# Substitutions in a minibinder against the histidine kinase NtrB

The target was NtrB, a two-component system sensor histidine kinase from Bacteroidota.

Target sequence, possibly a single domain: MELPENILEESGDLIEVIQRNCNRINQLVTQLLESTRFTELDIANHSINDLLDESLEQVIDRVQMKNLEVKKDYQDEICNIDVDAEKVKIALINLLVNAIEAMPESGGKLFLKTYIKGKQCRVELKDNGVGIPKENLERLFEPFFTSKESGSGLGLTNTQNIILSHGGSIRVKSEEGVGTTFLLSFNLSS

Starting minibinder sequence: EEDDWDDEEDDNLTEEQAKKRGWKVKTYELETDDEDNPIKYYQFFRVKEIKGRPIYYLEIQRIPQ

Structure prediction before any mutation:
């Protein structure tokens, strides 16, 4: 008994959806496993400017797909921190993805700034996206809030854990309809 | 000047100091330290009106031992 041709085609489409969702789940599990592996940080001296540029390169295709304008305002003085570069880049990539996903298909602007204040290296990632509603902002870093939506792979709990495990800090300011700014601070390497 | 971050003198605000300054305070726990003591965090949240529009601020601060 042969199935109708349109049922076979629909079954193939369903299989593709299942496969994509399995791949997405696998990516999320991998991301979670990486975030829970804090016992072996590979600490070394790194330039925050280099880490930020390397992270931006990892998402450059997304930047180009949305025709985003990227403006950099980096500190000229060396702004070195003692961190696990791969973990910090994961945190930076998560924030960059969030910013890109918050911006429209045209007219998006991503502002990246580094500077020294006191004994800290600071990184600002600013977008002109939709902003974060009040109720969502209060929950951004809750252990149980970190998911879902087509903006997927938020990783803000992971980002928080990475930054805090390095003795750093994270701040957010947001205005609905205007945009969001994340501020990361790290202790300067002596 | 332009909406620079509120760099208050005391980076490690107490809950009482934060509430006095208008912060909404929530606490939570993620893990324990080497002696099985909970590591606790404050989440500080506030709204600041600039030119009649609300700007939302959030900050995570580790609660001192």
């Amino acid at each position: 008994m042969e199935l109708p041709e349109n049922i076979l085609e629909e079954s193939g489409d369903l299989i593709e959806v299942i496969q994509r969702n399995c791949n997405r789940i696998n990516q999320l599990v991998t991301q979670l496993l990486e975030s829970t592996r804090f016992t072996e940080l590979d600490i070394a001296n790194h330039s925050i400017n280099d880490l930020l540029d390397e992270s931006l390169e990892q998402v450059i295709d997304r930047v180009q797909m949305k025709n985003l304008e990227v403006k950099k305002d980096y500190q000229d003085e060396i702004c070195n921190i003692d961190v696990d570069a791969e973990k910090v880049k994961i945190a930076l990539i998560n924030l960059l993805v969030n910013a890109i996903e918050a911006m429209p298909e045209s007219g998006g602007k991503l502002f990246l700034k580094t500077y020294i204040k006191g004994k800290q290296c600071r990184v600002e990632l600013k977008d002109n996206g939709v902003g974060i509603p009040k109720e969502n902002l209060e929950r951004l870093f809750e252990p149980f809030f970190t998911s879902k939506e087509s903006g997927s792979g938020l990783g803000l709990t992971n980002t928080q854990n990475i930054i805090l495990s390095h003795g750093g800090s994270i701040r957010v300011k947001s205005e609905e309809g205007v945009g969001t700014t994340f501020l990361l601070s790290f202790n300067l390497s002596s | 000047e332009e909406d620079d971050w509120d760099d208050e003198e005391d980076d490690n605000l107490t809950e009482e100091q934060a509430k006095k300054r208008g912060w909404k305070v929530k606490t939570y726990e993620l893990e324990t330290d080497d002696e099985d003591n909970p590591i606790k965090y404050y989440q500080f949240f506030r709204v600041k009106e600039i030119k009649g529009r609300p700007i939302y601020y959030l900050e995570i601060q580790r609660i001192p031992q």

All structures and binding effects described here were computed, and none came from measurements.

1. The first substitution was D10→E, and the binder's predicted hold on the target was neither tighter nor looser. Neither acidic side chain made a lasting target contact from this binder loop, so the extra length apparently had little to act on. The starting design remained the reference, the best design so far, on which the next variant was built.

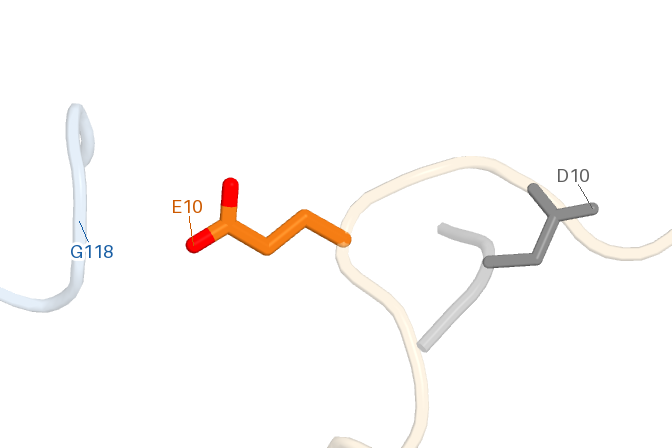
D10→E near target G118, with the old binder laid onto the new pose, the old side chain gray, the new one orange and the target blue. These views use one predicted model apiece and draw its polar contacts as dashes; the text counts only contacts that most of the models share.

2. With N37→R, the complex was predicted to form more readily. Neither residue at this loop position touched the target steadily. Elsewhere, binder I39 gained packing against target S165, and binder Y41 gained packing and a hydrogen bond with target Q160, while binder K24 stopped packing against target E138. The benefit may therefore have been indirect. This variant became the reference.

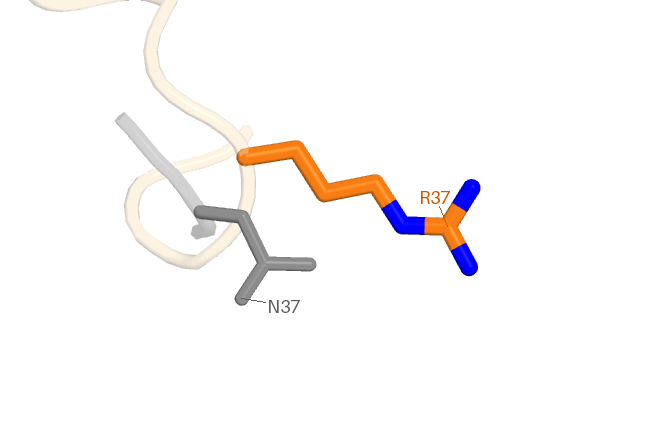
N37→R, with the old binder overlaid on the new pose and no target residue near enough to draw.

3. After Q61→E, predicted binding was greatly reduced. The glutamine, in the binder's third strand, had only grazed target L164. The variant could not be placed reliably on the target, and that one faint contact did not explain so large a loss. Q61 stayed.

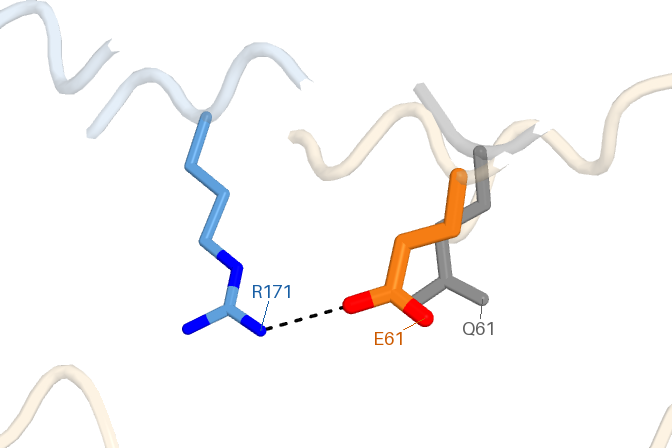
Q61→E, shown with target R171.

4. Next came R53→G, which badly hurt modelled binding. In the third strand, the arginine had rested against target E175 and formed a salt bridge with it. No dependable pose emerged with glycine. Losing the charge pair and making the strand more flexible could both have contributed, and R53 was retained.

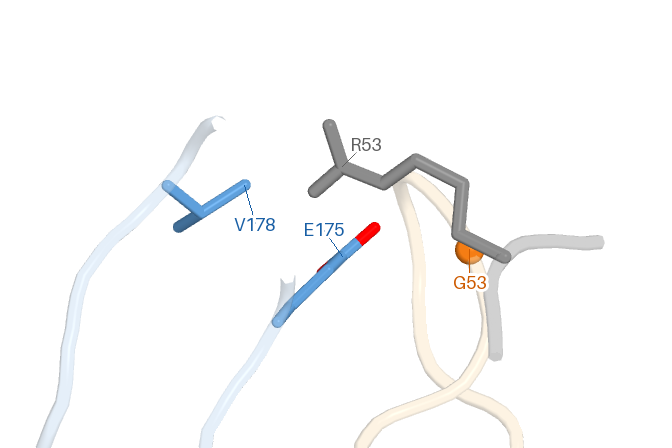
R53→G, shown with target E175 and V178.

5. P54→T, Y57→F and L58→M came together in the third strand, and the predicted hold was far looser. Binder P54 had brushed target S174 and E175, and binder Y57 had lain against target K173. Binder L58 had packed against target L137, F141 and V172, sharing a backbone hydrogen bond with the last. The discarded variant had no trustworthy pose, and no single substitution could be blamed.

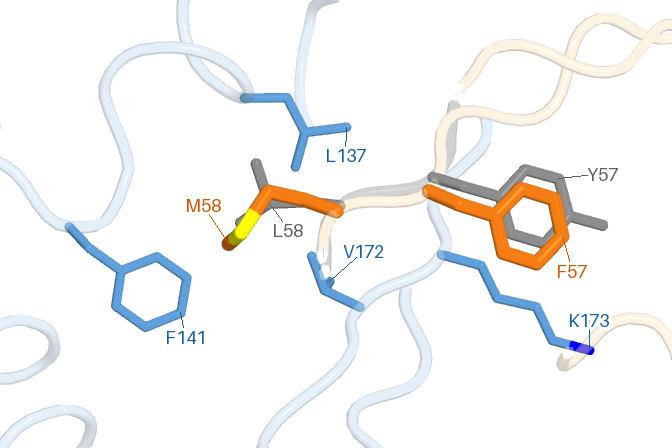
L58→M and Y57→F, shown with target L137, F141, V172 and K173.

6. With Y56→L, L58→F and E59→Q, the complex was expected to form about as readily, so the reference stood. Binder L56 traded the tyrosine's contacts with target P133 and E176 for I132 and L137. Binder F58 kept target F141 and V172 but lost L137, and binder Q59 made a hydrogen bond to target R171 in place of a salt bridge. The backbone bonds to target S174 and V172 survived, which may explain why the combination was tolerated.

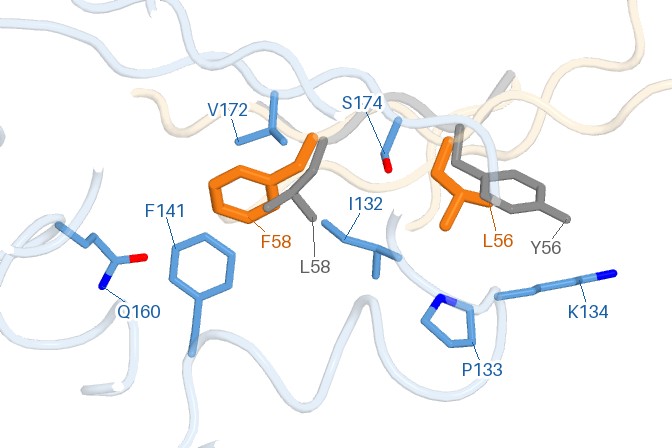
Y56→L and L58→F among target I132, P133, K134, F141, V172 and S174.

7. Following Y56→F alone, computed binding was reduced. Phenylalanine kept the backbone bond to target S174 and packed against target K134 and L137, but lost target P133 and E176, including the hydrogen bond to E176. Binder L58 also lost packing against target V172, and binder R62 its bond to target L164. Y56 stayed, although its hydroxyl was probably not the whole story, since the previous combination had managed without it.

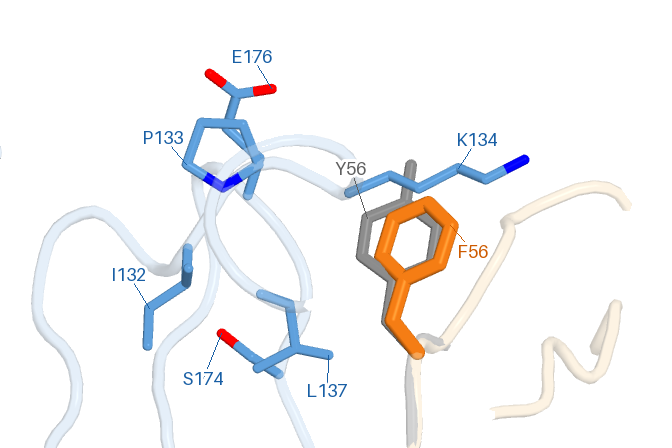
Y56→F among target I132, P133, K134, L137, S174 and E176.

8. Binding was evaluated for R62→P, which was predicted to help. The third-strand arginine had hydrogen-bonded to the backbone of target L164, whereas proline packed against that residue. Binder I39 also gained contact with target L164, while binder Y56 lost packing against target E176. Better nonpolar cover for the leucine plausibly outweighed the losses. This variant, still carrying R37, became the reference.

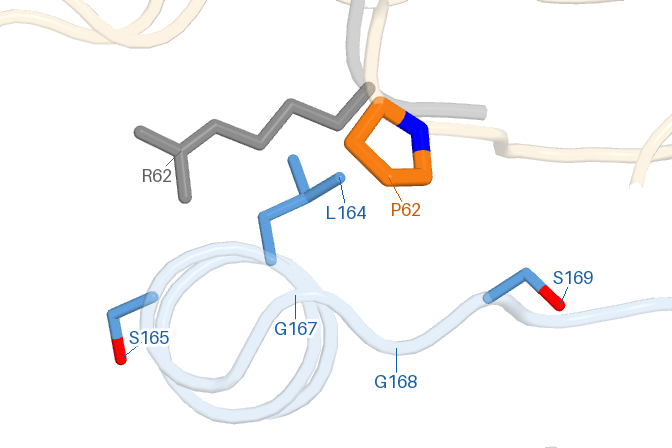
R62→P beside target L164, S165, G167, G168 and S169.

9. The next substitutions were D33→A, I39→V and F45→P, and the modelled hold was much looser. Binder loop position 33 only skimmed the target either way. In the binder's second strand, V39 lost the isoleucine's contacts with target L164 and S165, while P45 kept target E138 but lost K134 and L137. Reduced packing or strand distortion by proline could have been responsible, but the effects were not separated. None was kept.

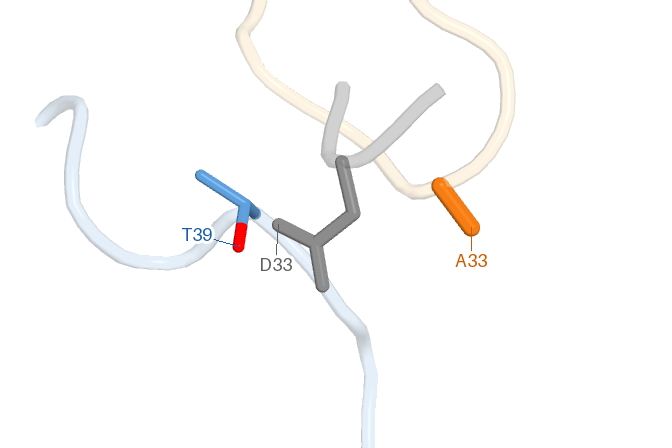
D33→A near target T39, with the old binder overlaid on the new pose.

10. With I60→W, the complex was predicted to form far less readily. From the third strand, isoleucine had nestled among target F141, Q160, L164 and I170, making a backbone hydrogen bond with I170. The variant's position on the target was uncertain. Tryptophan was probably too bulky for this largely nonpolar site, and I60 stayed.

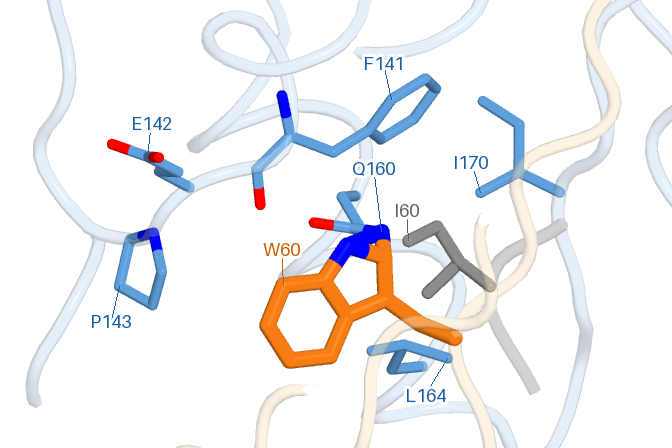
I60→W, shown with target F141, Q160, L164 and I170.

11. After D3→E, predicted binding was essentially unchanged. The binder's loop aspartate had sat near the like charge of target E124, while glutamate made no persistent contact. Any relief of repulsion seemed too small to matter, and the reference stood.

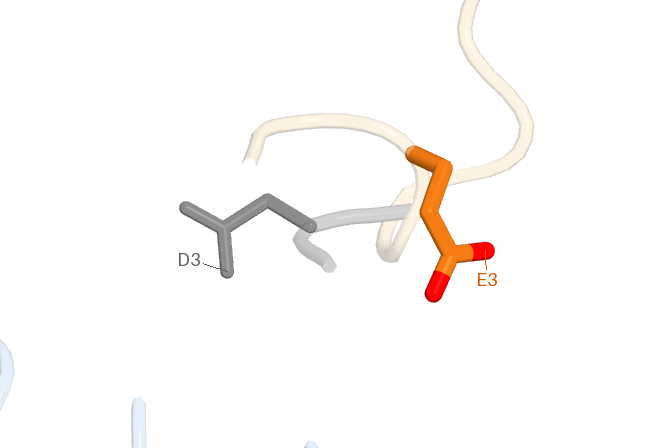
D3→E, with the old binder overlaid on the new pose and no target residue within drawing distance.

12. W5→F neither helped nor hurt computed binding. From a binder loop, both rings lay against target R171, V172, K173, T181 and L183, suggesting that the smaller aromatic covered this patch adequately. Binder D11 also gained a salt bridge to target R171, but the reference kept W5.

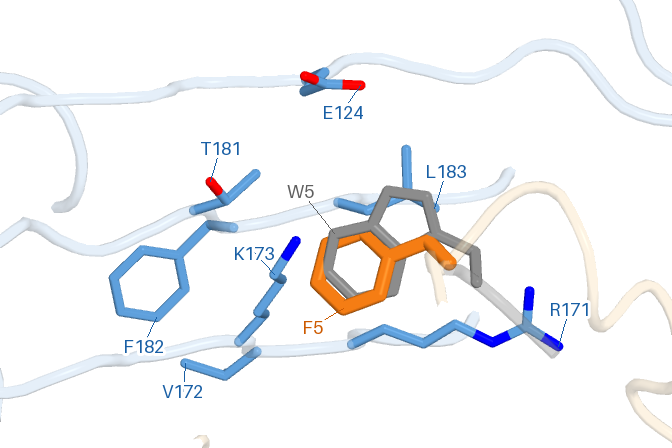
W5→F among target E124, R171, V172, K173, T181 and L183.

13. For I39→Y, the predicted hold was far looser. Tyrosine did not maintain the isoleucine's packing against target L164 and S165. Binder Y41 also lost both its contacts with target Q160, and binder V47 lost target K134. The large ring may have fitted poorly and unsettled the second strand. I39 was retained.

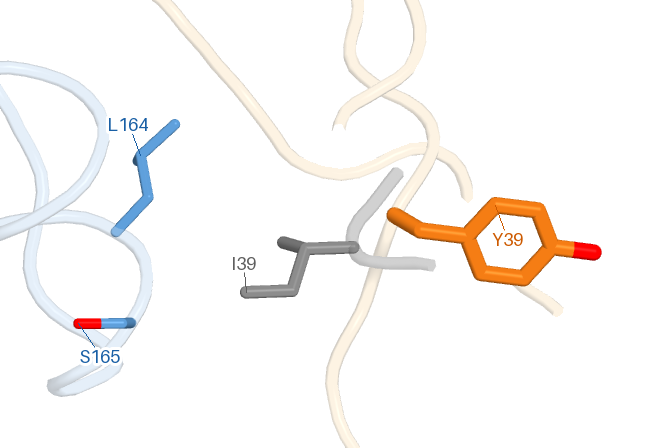
I39→Y, shown with target L164 and S165.

14. With D33→S, the complex was expected to form about as readily. The loop aspartate had lightly touched target F38 and T39, and serine had no steady partner, suggesting a peripheral position. Binder E9 gained a salt bridge to target R171, but the reference did not change.

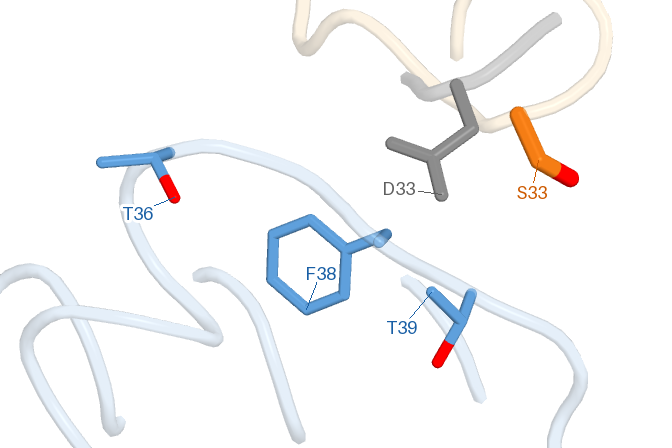
D33→S near target T36, F38 and T39.

15. After D10→E, L13→M and E59→L, predicted binding improved. Binder L59 still packed against target R171 but gave up the salt bridge. Binder E10, whose predecessor had made a backbone hydrogen bond to target Q120, now paired with that arginine, as did binder D11. Binder loop position 13 still had no steady contact. Binder D7 gained a salt bridge to target K117, and binder Y56 a hydrogen bond to target E176.

Perhaps leucine covered the arginine's aliphatic stem while the loop acids met its charge. D10→E alone had been neutral in the starting design, and no one substitution could take the credit. All three entered the reference.

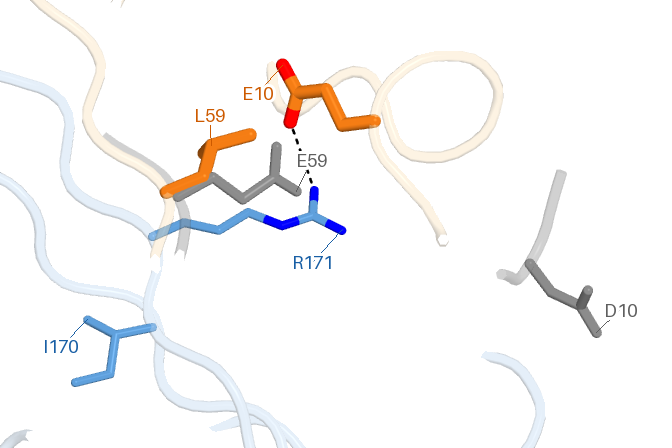
D10→E and E59→L near target I170 and R171, with the old binder overlaid on the new pose.

16. Binding was evaluated for I39→S, which was predicted to hurt. Serine lost the packing against target L164 and S165, binder Y41 let go of target Q160, and binder P62 came away from target L164. A small polar side chain apparently could not stand in for isoleucine's nonpolar shape, so I39 stayed.

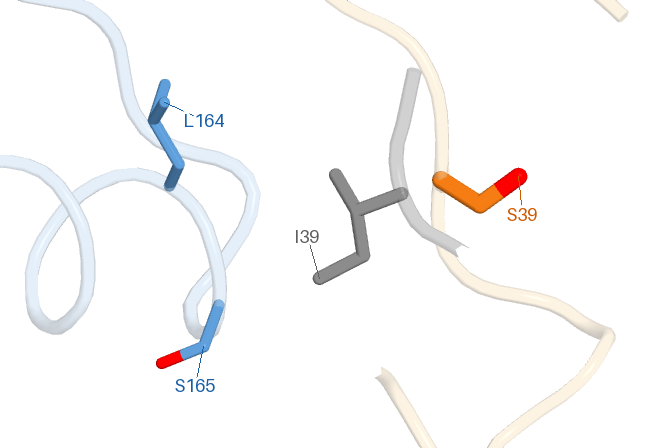
I39→S, shown with target L164 and S165.

17. For I60→H, the computed hold was much looser. Histidine kept the packing against target F141, Q160 and I170 and the backbone bond, and even added a hydrogen bond to Q160. However, it lost target L164, and binder Y56 lost target P133 and E176. The added bond probably did not repay placing a polar ring in nonpolar surroundings. The reference stood.

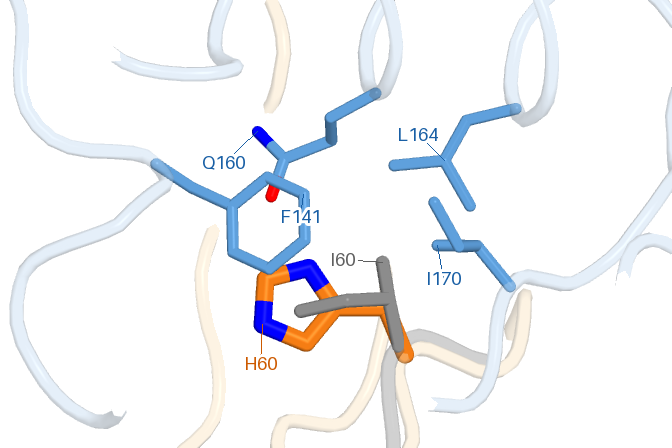
I60→H among target F141, Q160, L164 and I170.

18. With I60→P, the complex was predicted to form far less readily, and no reliable pose was found. Proline lacks a backbone amide hydrogen and suits extended strands poorly, so it may have disrupted both the pairing with target I170 and the surrounding packing. I60 was kept.

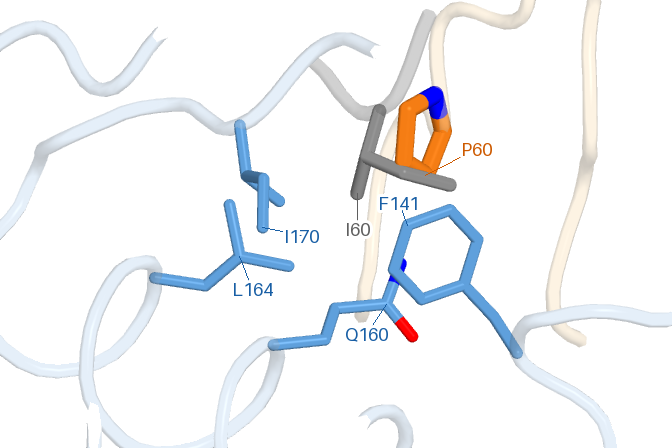
I60→P, shown with target F141, Q160, L164 and I170.

The best design overall was variant 15, carrying D10→E, L13→M, N37→R, E59→L and R62→P. It was predicted to bind far better than the starting design, with a confidently modelled interface.

Final sequence: EEDDWDDEEEDNMTEEQAKKRGWKVKTYELETDDEDRPIKYYQFFRVKEIKGRPIYYLLIQPIPQ

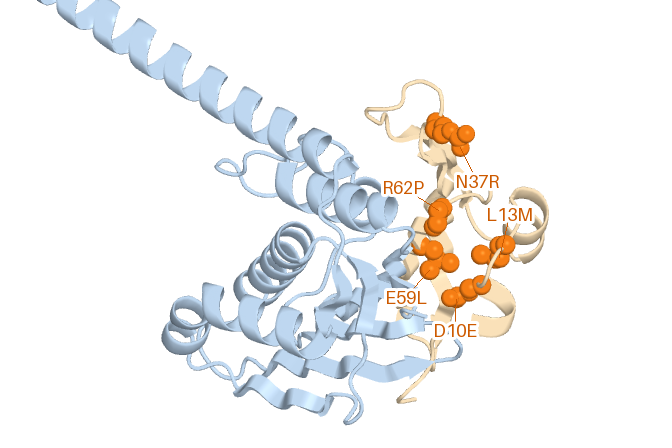
The whole final complex, with the target pale blue, the binder pale orange and side chains that differ from the start as orange spheres.

For this target, the predictions favored a binder strand whose positions 56, 58 and 60 paired through the backbone with target S174, V172 and I170. Isoleucine was strongly preferred at binder position 60 over tryptophan, histidine or proline. Binder L58 covered target L137 and F141, tyrosine outperformed phenylalanine at 56, and binder R53 met the charge of target E175. Around target L164, the predictions favored nonpolar packing from binder I39 and P62, with binder Y41 bonded to target Q160. Binder F45 covered target K134, L137 and E138, and either tryptophan or phenylalanine served at binder position 5.

The favored design also offered target R171 acidic loop residues alongside binder L59, and carried R37 and Q61 for reasons their own contacts did not reveal. Beyond position 60, the substitutions to avoid on these predictions were tyrosine or serine at 39, glycine at 53 and glutamate at 61.